The binder, a nanobody, covered a stretch of helix and the adjoining loop on its target, the phage gp6-like head-tail connector protein from Spartinivicinus. That surface mixed small hydrophobic patches with acidic and amide side chains.

Target sequence: MLELNLVKKHLNIDEEITEDDAYVQVLIEAAIANFESTTQRPLVQDNPTDIAVVITREIEIGLLMLIGHWYNNRESVVIGGVVSELPLSTQTIWNKYRFKSL

Starting binder: DVQLVESGGGLVQPGGSLRLSCAASGFTFSIRYMGWFRQAPGKEREFIGAISVSGALTFYAVSEWGRFTISRDNSKNTLYLQMNSLRPEDTAVYYCAAAAEILYRGGGEPDYWGQGTLVTVSS

Predicted complex (target, then binder):
């Protein structure tokens, strides 16, 4: 799954600077939850099942983009629903992993 | 050192409710696949349900019919099992389990187990 220091690198935060670590951890969890609730599929590291999606480089980039969006729009999160919307690029990625209707 | 400690078990009347907790330590809880199992006297350990790493998705054995709810609070390193409308056949030792792979209808095998908490449903 996403490591905190990888995410901090994406956000251009030095490893030594820990001021936002707790907030970034919350964003990591929220991004994973967003993937899982949107696709209705558990995100897993290396053990695929009928329903589980193994994290790919593409999904990792989608998560990082979503986290970056939320981190850079922190004031919007406090005010309301703008941050709850998926960026179009993230939406496109997540849609690839949704189950199709029968 | 990995520990899973269940609590909240006890004696309850039929139709009653209990909430079990599983406190976890010694590993990164937020990336672990978690589940609940139970073992009635003289029976094999039975899968109850599993939960995704974020807690957004839950999966239950078909026999549950909505009586049990699994949740997790990753900020507290705790897994929960809410049991409602309890019946005498729910009497068992309840186990919290952690795994390296998703615990979905026995898809994976747990690598860590709690010691269990006894739930007795009897008048």

All structures and effects on binding described here were computed, not measured in a laboratory. Numbering is sequential along each chain rather than by an antibody scheme. Each round modified the incumbent, the best design so far.

## Round 1

The binder took Y to L at position 33 in CDR1 and A to V at position 56 in CDR2. The tyrosine had touched target V44 and hydrogen-bonded to the Q45 backbone, while the alanine met target A33. The predicted effect: stronger binding, making this the incumbent.

Leucine kept only V44, but valine extended to target E36 and S37, probably covering the helix better. The backbones of binder I31 and A100 now bonded to target Q45. Binder V53 reached target M1, while binder N74 stopped resting against target E29.

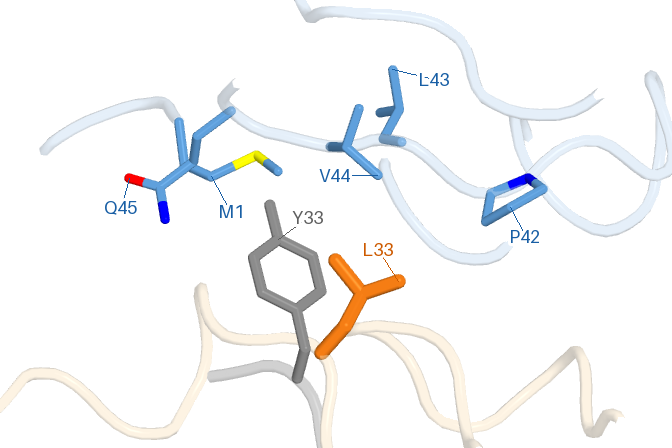
Y (gray) to L (orange) at position 33, with target V44 and Q45 in blue. The close-ups each come from a single predicted structure, whose polar contacts are dashed; the discussion ignores those that don't recur across predictions.

## Round 2

F to M at position 59 in CDR2 came with E to N at position 101 in CDR3. Phenylalanine had rested on target P42, and glutamate had hydrogen-bonded to target N47. In a word, the prediction was worse.

Methionine made no lasting contact, asparagine bonded to the N47 backbone, and the backbone bonds to target Q45 disappeared. Either substitution could have been responsible.

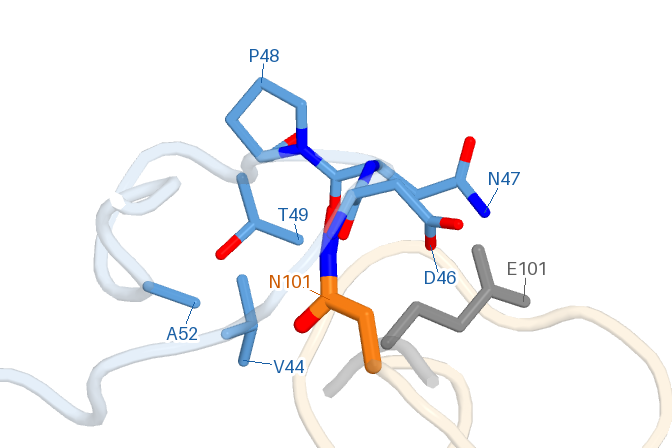
E to N at position 101, near target D46 and N47.

## Round 3

CDR2 received S to R at position 52 and S to Q at position 54. Both serines had hydrogen-bonded to target E36, with the first also touching P42 and the second I32 and A33. Under these substitutions, predicted binding was far worse.

The binder could not be placed reliably. Longer side chains probably did not fit where the serines had approached E36.

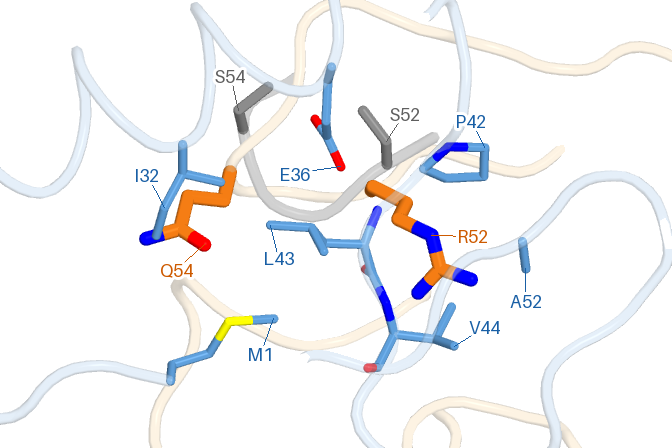
S to R at position 52 and S to Q at position 54, overlaid on the incumbent's pose near target E36.

## Round 4

G to K at position 55 replaced a CDR2 glycine that only grazed target E36. The model suggested that this left affinity far lower than before.

No dependable binding arrangement emerged. So slight a contact did not explain the loss; the loop may have needed glycine's backbone flexibility.

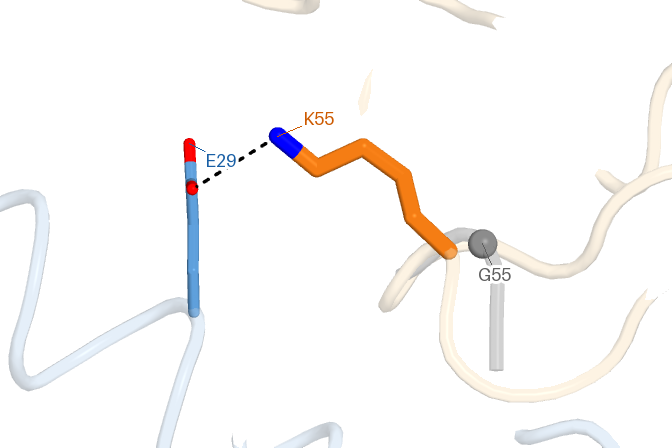
G to K at position 55, with target E29.

## Round 5

I to T at position 31 in CDR1 accompanied I to F at position 102 in CDR3. The first isoleucine had touched target M1 and bonded through its backbone to Q45; the second lay against target A52. The pair was expected to weaken binding greatly.

The modelled complex became uncertain. Lost hydrophobic contact, added aromatic bulk or both could have contributed.

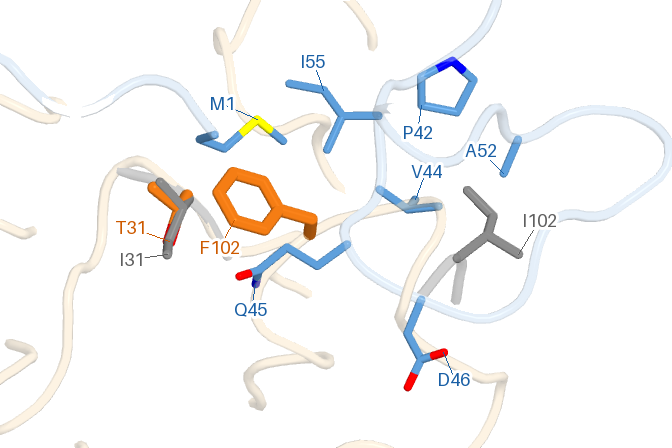
I to T at position 31 and I to F at position 102, overlaid on the incumbent's pose near target M1 and A52.

## Round 6

V to H at position 53 altered a CDR2 residue resting against target M1. The computed result: much weaker binding.

The binder's placement was unresolved, perhaps because a larger, polar ring suited the methionine less well than compact valine.

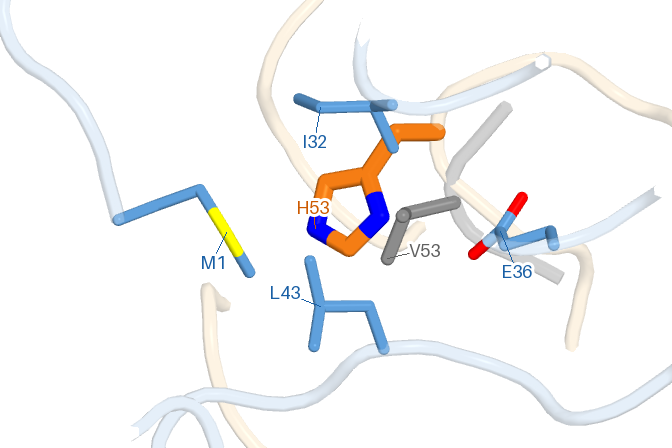
V to H at position 53, near target M1 and I32.

## Round 7

I to H at position 31 was paired with V to H at position 56. Isoleucine had contacted target M1 and Q45, and valine target A33, E36 and S37. Put briefly, the forecast was much worse.

No trustworthy complex resulted. Histidine may have crowded either site, but the effects could not be separated.

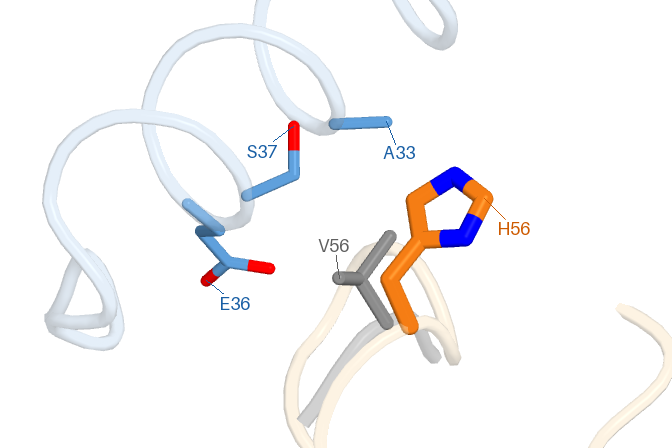
V to H at position 56, overlaid on the incumbent's pose near target A33, E36 and S37.

## Round 8

A to N at position 100 changed a CDR3 residue that touched target Q45 and paired backbone to backbone with Q45 and D46. With asparagine, predicted binding was better, and the variant became the incumbent.

The backbone pairing survived, joined by a hydrogen bond to Q45 and packing against D46. The amide apparently complemented this polar loop where a methyl group could not.

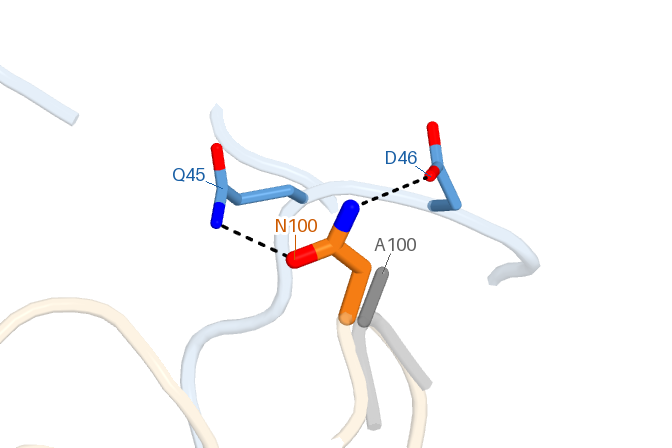
A to N at position 100, beside target Q45 and D46.

## Round 9

S to G at position 52 removed a side chain that hydrogen-bonded to target E36 and touched P42. The model put affinity far below the incumbent's.

The binder had no clear placement. Since glycine added no bulk, the missing hydroxyl or a looser loop was the likely cause. Arginine in round 3 had also removed that hydroxyl.

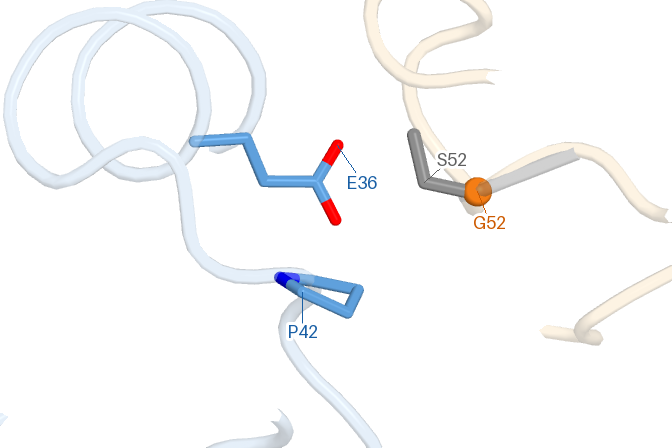
S to G at position 52, overlaid on the incumbent's pose near target E36 and P42.

## Round 10

R to I at position 105 replaced a CDR3 arginine that formed a salt bridge with target D50. This was expected to weaken binding.

Isoleucine found no stable partner, plausibly because a hydrocarbon side chain offered nothing to the nearby negative charge.

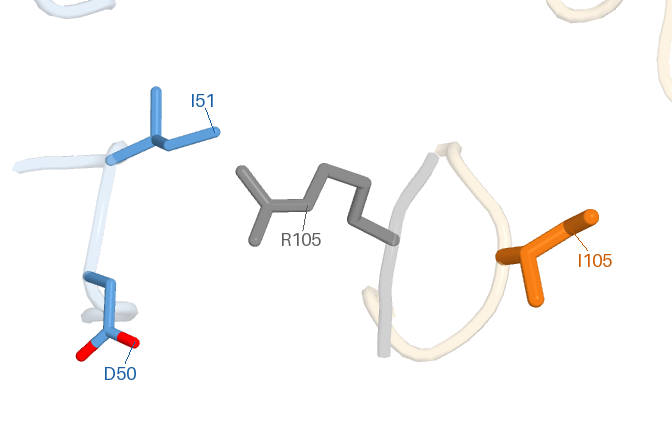
R to I at position 105, with target D50 and I51.

## Round 11

F to L at position 59 joined E to D at position 101. Phenylalanine had lain against target P42 and I51, and glutamate had hydrogen-bonded to target N47. The modelled outcome: greatly weakened binding.

Leucine lost steady contact, and aspartate touched N47 without bonding. Binder I31 and N100 each lost a hydrogen bond to target Q45, and N100 its backbone bond to target D46. Shorter reach at either substituted position may have unsettled the fit.

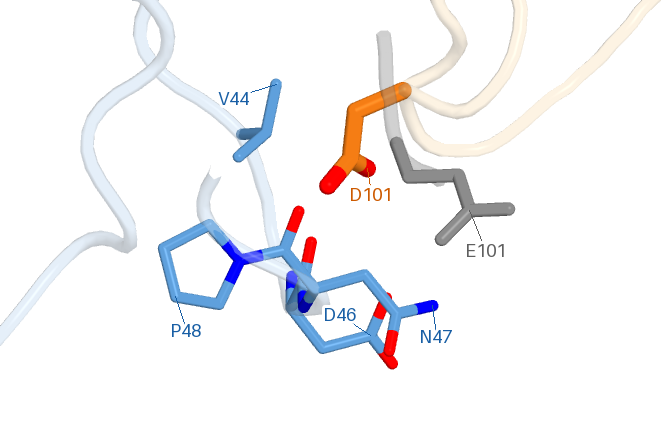
E to D at position 101, near target D46 and N47.

## Round 12

I to V at position 31 came with L to R at position 57 in CDR2. Isoleucine had met target M1 and Q45, while leucine nestled among target E36, Q40, R41 and P42. Under this pair, computed binding was far worse.

No convincing complex formed in the model. Arginine may have been repelled by target R41, though the smaller valine could also have mattered.

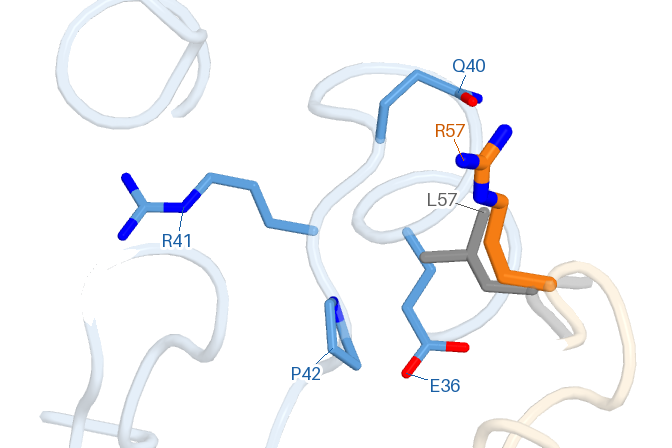
L to R at position 57, overlaid on the incumbent's pose near target Q40, R41 and P42.

## Round 13

V to A at position 56 restored the starting residue where valine touched target A33, E36 and S37. The model suggested lower affinity than before.

Alanine retained only A33, and new packing of binder I31 against target Q45 did not compensate. Valine's broader coverage of the helix therefore seemed useful in itself.

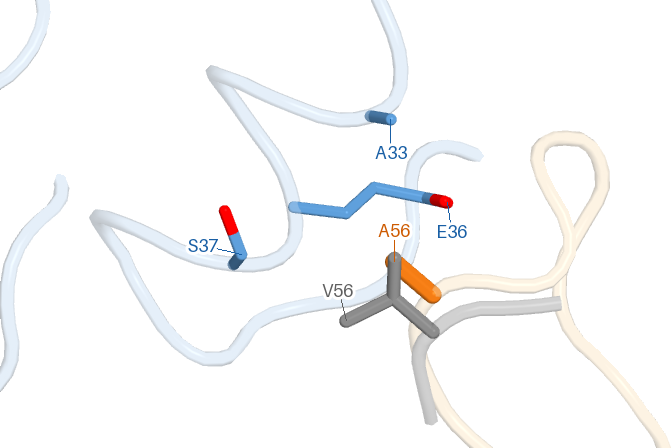
V to A at position 56, facing target A33, E36 and S37.

## Round 14

I to T at position 31 was combined with V to A at position 56. Isoleucine had contacted target M1 and Q45, and valine the target helix. Together they were expected to weaken binding sharply.

The binder could no longer be positioned with confidence. Alanine alone had cost less, which implicated threonine, probably as a poorer hydrophobic partner for M1.

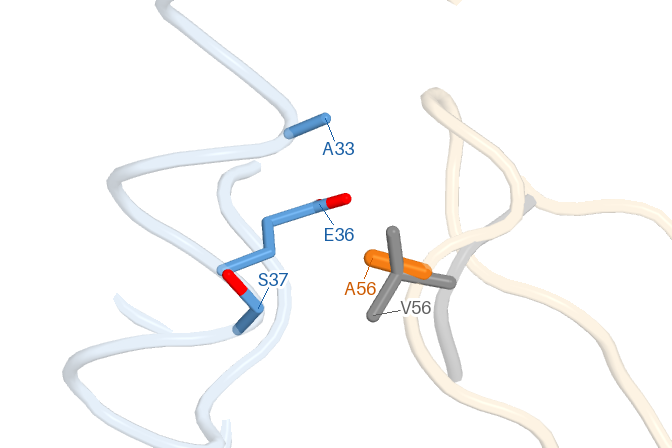
V to A at position 56, with target A33, E36 and S37.

## Round 15

E to H at position 101 replaced the glutamate that touched and hydrogen-bonded to target N47. The predicted effect: stronger binding, and a new incumbent.

Histidine kept those contacts and also bonded to target D46. Binder Y104 settled against target I51, and the backbone of binder G107 bonded to N47. A hydrogen-bonding ring probably suited this acidic neighborhood. Removing the charge may not have been enough, since asparagine had not bonded to D46 in round 2.

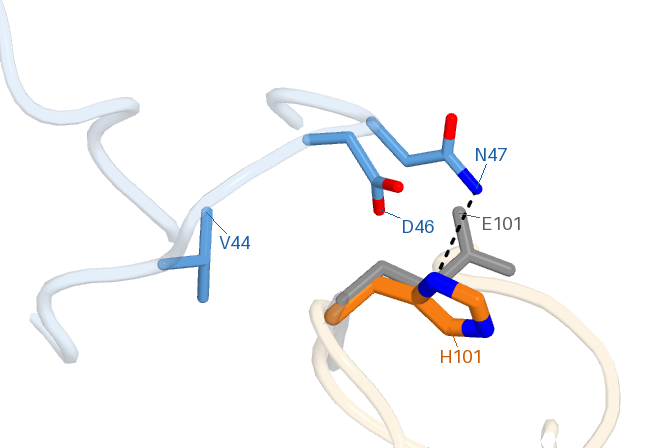
E to H at position 101, beside target D46 and N47.

## Round 16

R to K at position 105 exchanged an arginine that now only brushed target T49. In a word, the prediction was neutral, and the incumbent stayed.

Lysine made similarly faint contact. Given the loss with isoleucine on the earlier incumbent, positive charge may have mattered more than shape.

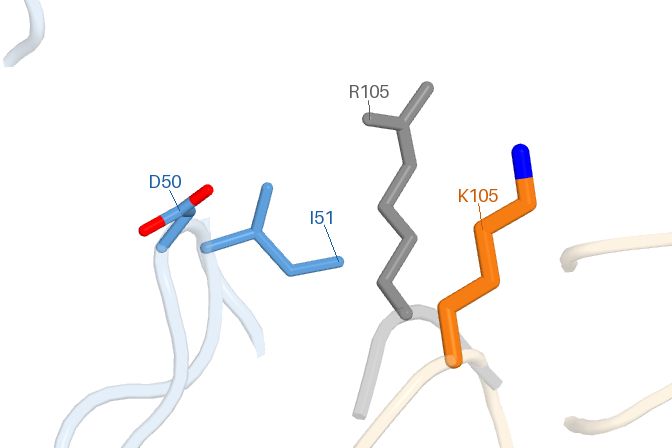
R to K at position 105, with target D50 and I51.

## The final design

The best design came from round 15 and was predicted to bind far better than the start. It carried Y to L at position 33, A to V at position 56, A to N at position 100 and E to H at position 101.

Final binder: DVQLVESGGGLVQPGGSLRLSCAASGFTFSIRLMGWFRQAPGKEREFIGAISVSGVLTFYAVSEWGRFTISRDNSKNTLYLQMNSLRPEDTAVYYCAAANHILYRGGGEPDYWGQGTLVTVSS

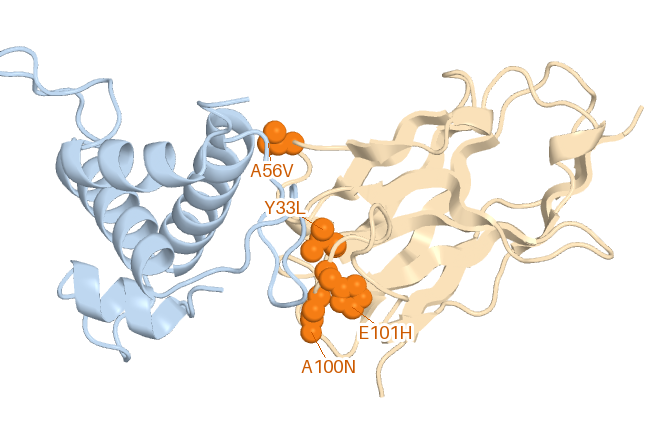
The final complex, with the target pale blue, the binder pale orange and the substituted side chains as orange spheres.

Along the target helix, the predictions favored a compact CDR2: binder S52 and S54 hydrogen-bonding to target E36, glycine at position 55 and valine at 56. They also favored aliphatic side chains nearby, with binder I31 and V53 on target M1, binder L33 on target V44 and binder L57 beside target P42. Along the target's Q45 to N47 loop, they rewarded backbone pairing reinforced by the polar side chains of binder N100 and H101.

Binder positions 33, 54, 57, 59 and 102 changed only in pairs, so their individual needs remained uncertain. Overall, the predictions argued against adding bulk or charge at binder positions 52 to 57, removing the hydroxyl at 52, making 31 polar, or trading the positive charge at 105 for a hydrophobic side chain.